The target is the sulfurtransferase TusD.

Target sequence: MLSYCLLVTGPAYGTQQASSALQFAQALLAEGHKLESVFFYREGVLNANQLTSPANDEFDLVRGWQQLGDVHQVALNVCVAAALRRGIADSQQATQLNLVGANLQPGFILSGLGELAQSVLTYDRVIQF

Starting minibinder: GYIPTKADYRMIRRLAAIVVKSKADAKRHLRRARQTSSRGLRASYLDAPAGDLERIRLLYELMHIFRNGPQ

Modelled complex:
Amino acid sequence: MLSYCLLVTGPAYGTQQASSALQFAQALLAEGHKLESVFFYREGVLNANQLTSPANDEFDLVRGWQQLGDVHQVALNVCVAAALRRGIADSQQATQLNLVGANLQPGFILSGLGELAQSVLTYDRVIQF
Amino acid sequence: GYIPTKADYRMIRRLAAIVVKSKADAKRHLRRARQTSSRGLRASYLDAPAGDLERIRLLYELMHIFRNGPQ
Repeated sequence: MLSYCLLVTGPAYGTQQASSALQFAQALLAEGHKLESVFFYREGVLNANQLTSPANDEFDLVRGWQQLGDVHQVALNVCVAAALRRGIADSQQATQLNLVGANLQPGFILSGLGELAQSVLTYDRVIQF
Repeated sequence: GYIPTKADYRMIRRLAAIVVKSKADAKRHLRRARQTSSRGLRASYLDAPAGDLERIRLLYELMHIFRNGPQ
């Protein structure tokens, strides 16, 4: 059994980075490994956008991540600076910045790059997508 | 552009020190792999250096990010 963190830098749609990351997450859990967290950075923060509405025949990746986090107790950490730069905010940030509203998907938490640094130092594997 | 804070510089220095340790660990694991006759133990030592090298790559990336600002 190994401990994992996934670093996701690709958006929910438009590339296969994030879908491959979710498939990898499901596979490593099926193999009996521990997925401690996923850290969403750069365009990867778009995986946490509640307003994402895919077509009926597309996999709903945003809710897929939420389900992974709920079922397997995986922390879903979103870089706060990258998120705000790309129009993704929680209620606290929306209030502090006087934004029209919050759109962070439930189950995700805004976090700093210090959390990613800690993951690199603590877990057996950190895999980037 | 981004101007690193005092905390950013402290993190960069901390990450750099850990890079030095991770390189030494990788070198030690490779040395032990060459010295052992056990196939199973040798495989374990060779697997550890691969993990150390990926960690070093990520540490350099993190140092760059703290220097230049989150993206």

All the structures and binding outcomes we discuss are computed, not measured.

## Mutant E61Q

We begin by removing a negative charge from the binder's second helix. The starting design, our template, cannot be placed reliably on TusD, so E61's partners are unknown. Engineered into the template, E61Q roughly preserves predicted binding. The placement remains uncertain, and we keep E61.

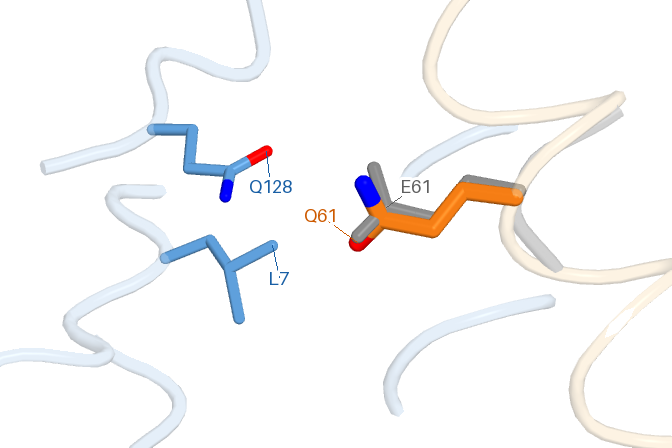
E61Q near target L7 and Q128, with the old side chain gray, the new one orange and target residues blue. Each close-up shows one of several predicted models, with close polar atoms joined by dashes; the text counts only contacts that most of the models share.

## Mutant R55E

Now we reverse a charge on the same helix, again with no trustworthy contacts to consult. The R55E substitution reduces predicted affinity. This mutant has no clear binding geometry either, so contacts cannot explain the loss. R55 stays.

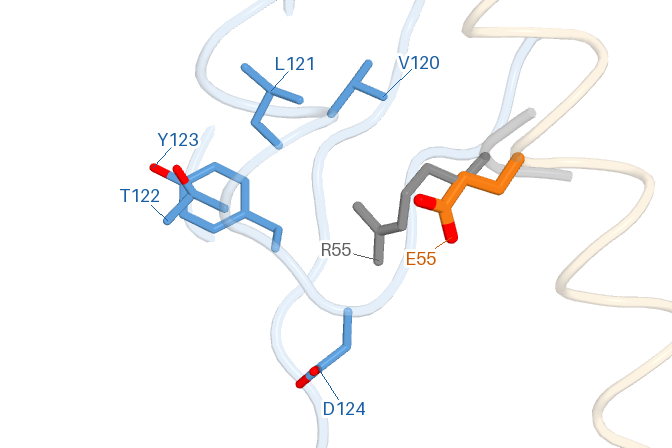
R55E beside the target stretch from V120 to D124.

## Mutant I65D

Late in the second helix, I65D replaces a hydrophobic residue, partners unknown, with a short acid. The sequence containing I65D is predicted to bind far more tightly. A well-defined complex appears, in which D65 rests against target Y41, hydrogen-bonds to it and forms a salt bridge with target R42. These polar pairings probably fix the binder's orientation. This becomes our template.

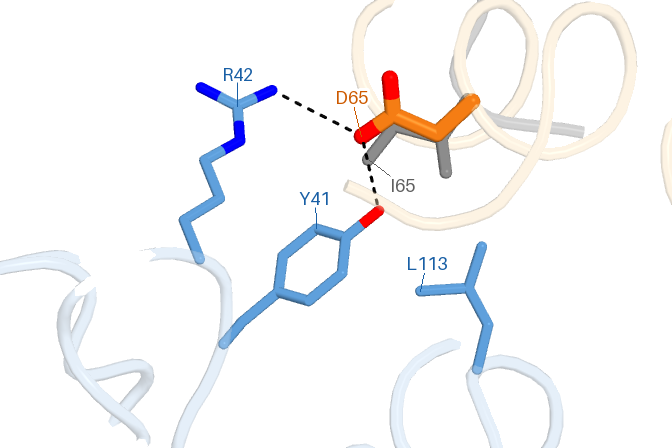
I65D with target Y41, R42 and L113.

## Mutant Q71F

The binder's terminal loop residue, Q71, lies against target Y41 and R42 and makes backbone hydrogen bonds to Y41, R85 and R86. For the Q71F variant, computed affinity declines. Phenylalanine keeps those bonds and the R42 contact but loses the packing against Y41, perhaps because a rigid ring fits this polar patch less well. We retain Q71.

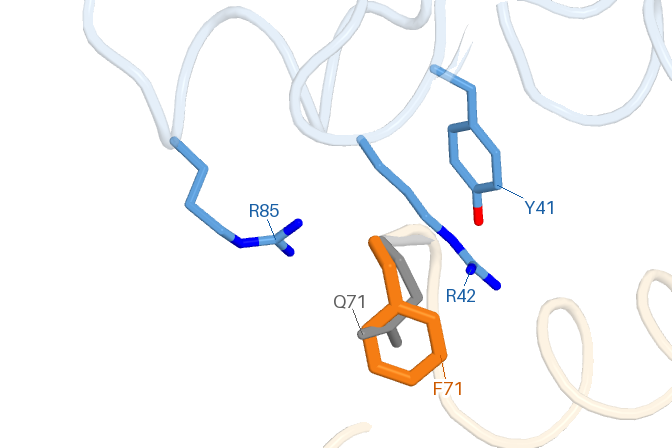
Q71F with target Y41, R42 and R85.

## Mutant F66W

On the binder's second helix, F66 sits against target L113, G114 and A117. The thing to know about F66W is that it greatly weakens the modelled interaction. No dependable complex remains. The small glycine and alanine presumably leave a hollow in the target helix that accepts a phenyl ring but not the larger indole. F66 stays.

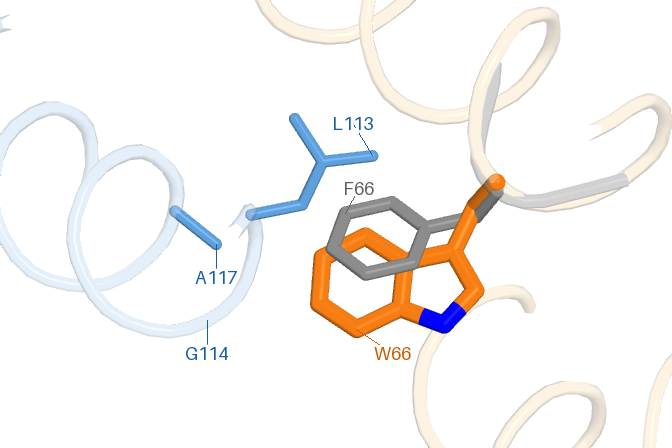
F66W with target L113, G114 and A117.

## Mutant D65F

We return to binder D65, the partner of target Y41 and R42, and try an aromatic ring. Variant D65F, modelled against the target, shows a large loss in affinity. The placement becomes uncertain, as it is with isoleucine here, suggesting that hydrophobic bulk cannot replace the hydrogen bond and charge pair. We keep D65.

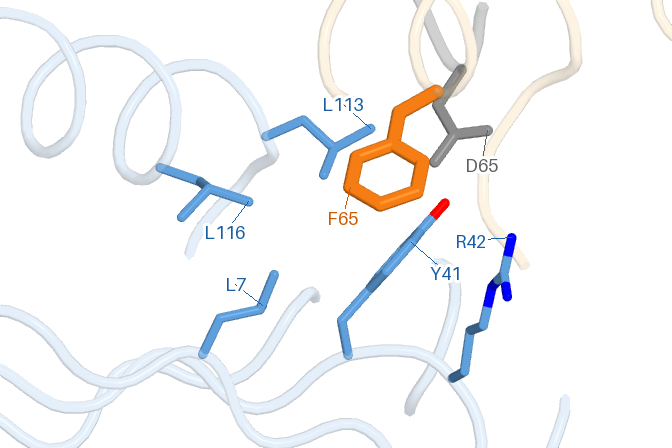
D65F among target L7, Y41, R42, L113 and L116.

## Mutant E61M

In the present template, binder E61 just grazes target Q128. Engineered into this background, E61M tightens predicted binding. Methionine lightly touches target L7, Y41, R42 and L116. A flexible, uncharged chain may suit this partly hydrophobic spot, although such faint contacts make a thin explanation. We carry M61 forward.

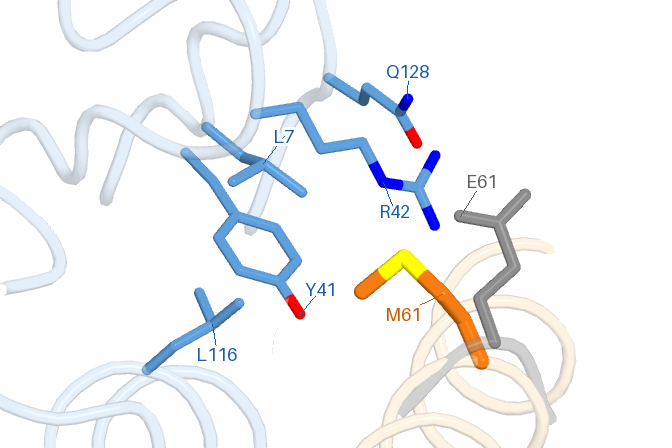
E61M with target L7, Y41, R42, L116 and Q128.

## Mutant I18G/G51A

Here two binder positions change together. I18, on the first helix, leans on target L121, while G51, on the second, has no consistent partner. The I18G/G51A pair enhances predicted affinity. G18 only brushes L121, but A51 now meets target R125. Elsewhere, binder R14 gains a hydrogen bond to target Q118, and binder L59 reaches L121. Alanine may steady its helix, or losing the isoleucine may let the binder settle closer; we cannot credit either alone. Both enter the template.

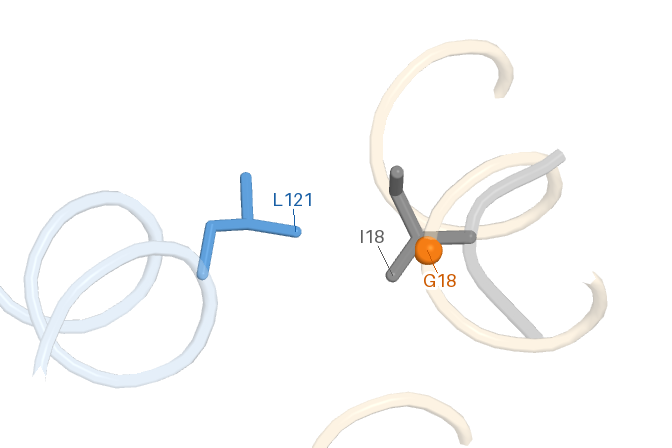
The I18G substitution beside target L121.

## Mutant E54N

Binder E54, on the second helix, skims the target's strand residues V126 and Q128. The sequence containing E54N is expected to bind about as tightly as the template. Asparagine adds a hydrogen bond to the V126 backbone, which may only repay the cost of displacing water. We stay with E54.

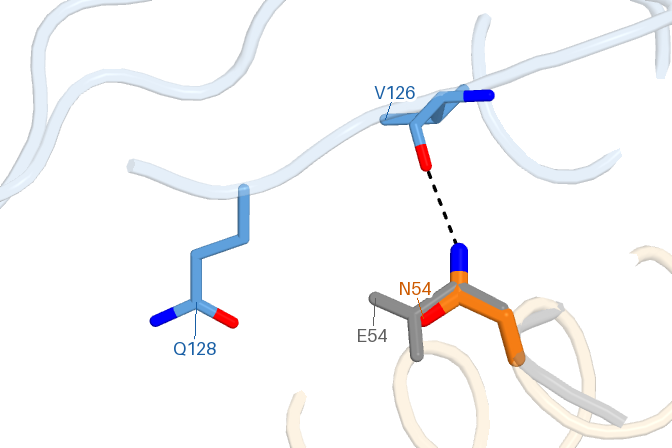
E54N with target V126 and Q128.

## Mutant M61E

Next we restore glutamate at binder position 61, where methionine lightly contacts target L7, Y41, R42 and L116. For the M61E variant, predicted affinity holds about steady. Glutamate again grazes target Q128. Methionine's earlier advantage therefore seems to depend on the rest of the binder, which now includes I18G/G51A. The template keeps M61.

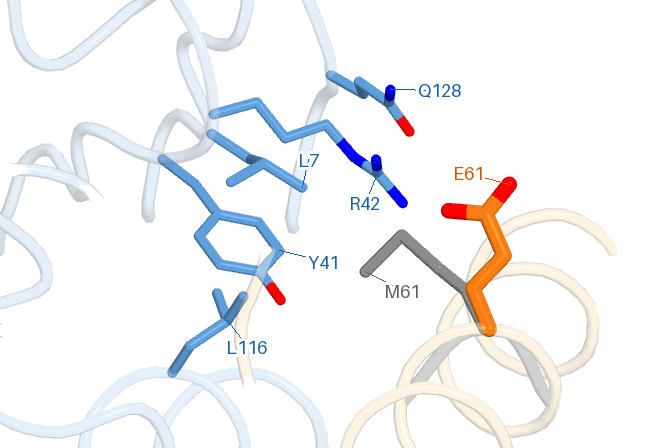
M61E with target L7, Y41, R42, L116 and Q128.

## Mutant A51D

Binder A51 rests against target R125, and we now put an acid in its place. What to know about A51D is that it sharply weakens the predicted interaction. Despite the nearby positive charge, the binder no longer docks convincingly. Aspartate may be too large or too polar for this close approach, and it favors helices less than alanine does. A51 stays.

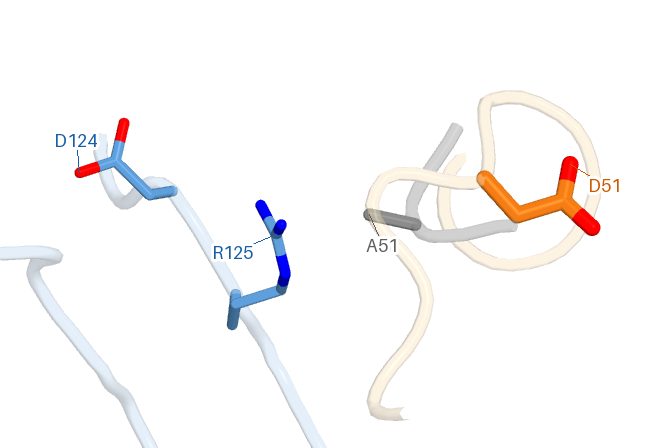
A51D beside target D124 and R125.

## Mutant L59A

L59, on the binder's second helix, nestles against target V120 and L121. Variant L59A, assessed against the target, gives a large loss in computed affinity. Alanine makes no lasting contact, and the hydrogen bond from binder R14 to target Q118 disappears too. Leucine's reach probably both covers this hydrophobic patch and holds its neighbors in position. We keep L59.

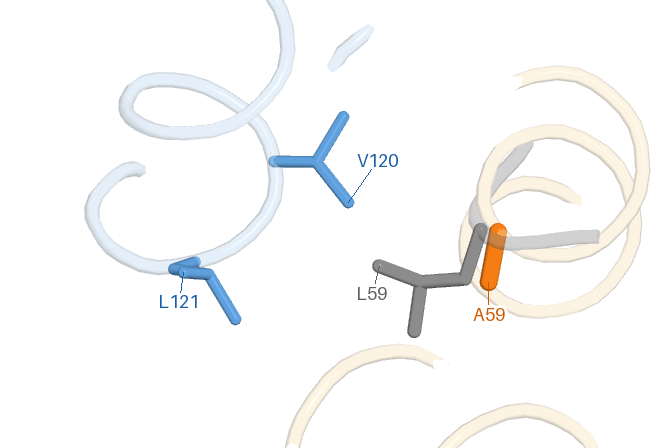
L59A with target V120 and L121.

## Mutant M61F

Back at binder M61, with its light contacts to target L7, Y41, R42 and L116, we try phenylalanine. Built into the template, M61F drastically loosens predicted binding. The complex loses its defined arrangement. Since methionine and glutamate are both tolerated, the likely problem is the ring's rigid bulk. M61 remains.

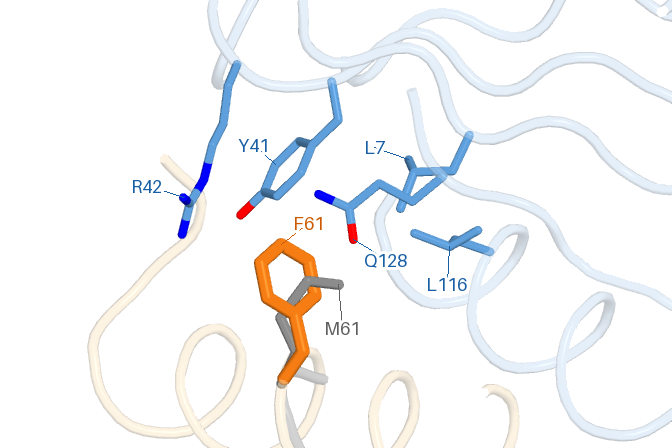
M61F among target L7, Y41, R42, L116 and Q128.

## Mutant Y45L

Y45 lies earlier in the binder's second helix and has no stable contact with TusD. The Y45L substitution greatly reduces predicted affinity. Leucine has no such contact either, yet binder M11 loses its packing against target A117, and binder R14 its hydrogen bond to target Q118. The effect looks indirect: tyrosine may help position the first helix. We retain Y45.

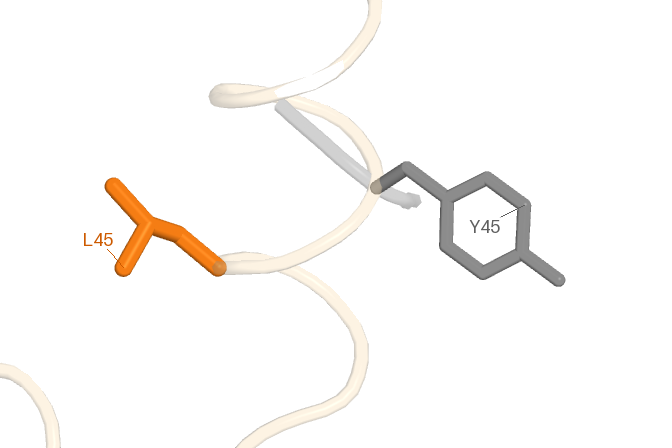
Y45L, with the old binder overlaid on the new pose and no target residue near enough to draw.

## Mutant R14Q

On the first helix, binder R14 hydrogen-bonds to target Q118 and lies against L121. The sequence containing R14Q binds with essentially unchanged tightness in the prediction. Glutamine only brushes those two residues, and binder D65 loses its packing against target Y41. The Q118 bond thus seems dispensable, and its loss alone is unlikely to explain L59A or Y45L. The template keeps R14.

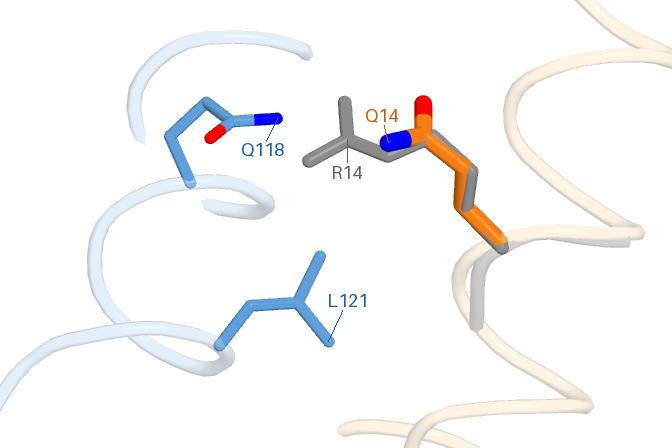
R14Q with target Q118 and L121.

## Mutant Q71V

We revisit binder Q71, with its packing against target Y41 and R42 and its backbone bonds to Y41, R85 and R86. For the Q71V variant, modelled affinity holds roughly steady. Valine gives up the R85 bond but keeps the rest, including the Y41 packing that phenylalanine loses, which may be why it is tolerated. Q71 stays.

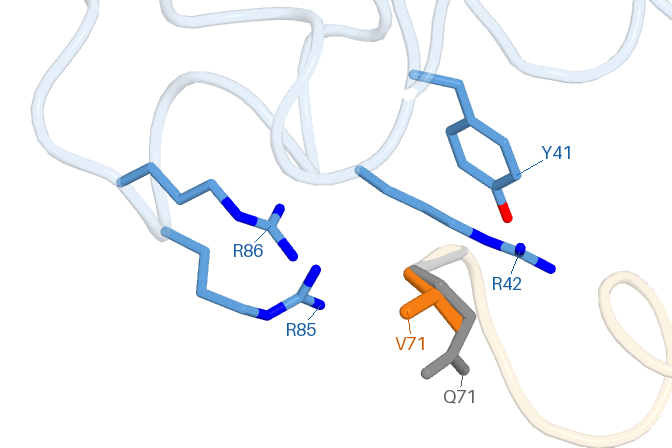
Q71V with target Y41, R42, R85 and R86.

## Mutant P49H

P49 sits within the binder's second helix, without a regular partner on TusD. The thing to know about P49H is that it strengthens the predicted interaction. Histidine has no regular partner either, but binder D47 gains a salt bridge to target R125. Removing proline plausibly relaxes the helix and brings that acid into reach. We adopt H49.

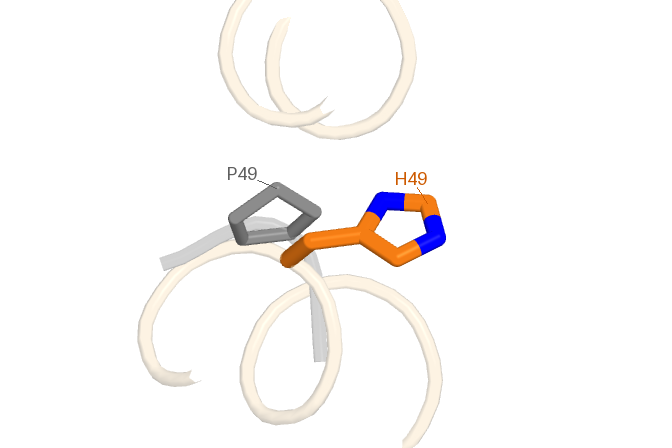
P49H, with no target residue close enough to be shown.

## What TusD wants from a binder

The best design overall carries I18G/P49H/G51A/E61M/I65D. It has a confidently modelled interface and is predicted to bind far better than the start.

Its sequence: GYIPTKADYRMIRRLAAGVVKSKADAKRHLRRARQTSSRGLRASYLDAHAADLERIRLLYMLMHDFRNGPQ

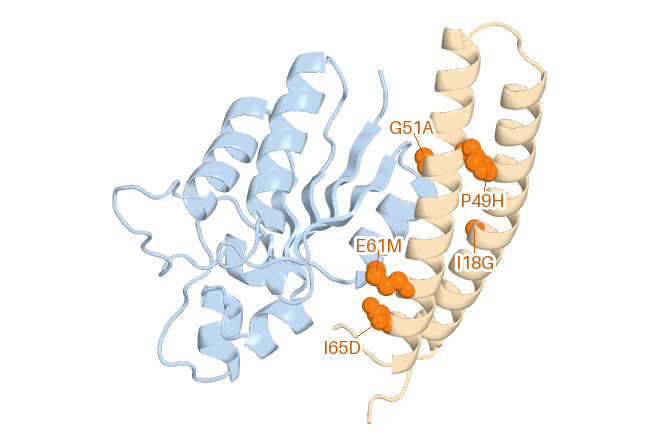
The final complex, with TusD pale blue, the binder pale orange and side chains that differ from the start as orange spheres.

The predictions favor a hydrophobic face against the target helix spanning L113 to L121. Binder L58, L59, L62 and F66 supply it, supported by M11 and L15. Among those tested, position 59 does best with leucine's reach, and 66 with a phenyl ring.

Around that face they favor polar anchors, above all aspartate at binder position 65, facing target Y41 and R42. Binder R55 hydrogen-bonds to the target backbone at V120, Y123 and D124, and binder R57 to target Q128. The binder's small A51 and acidic D47 meet target R125, while its P70 and Q71 add backbone hydrogen bonds. Away from direct contact, the models prefer tyrosine at 45 and histidine over proline at 49.

Binder positions 14, 54, 61 and 71 allow some variation. The predictions argue against phenylalanine at 61 or 71, tryptophan at 66, alanine at 59, an acid at 51 or 55, and a hydrophobic residue in place of the aspartate at 65.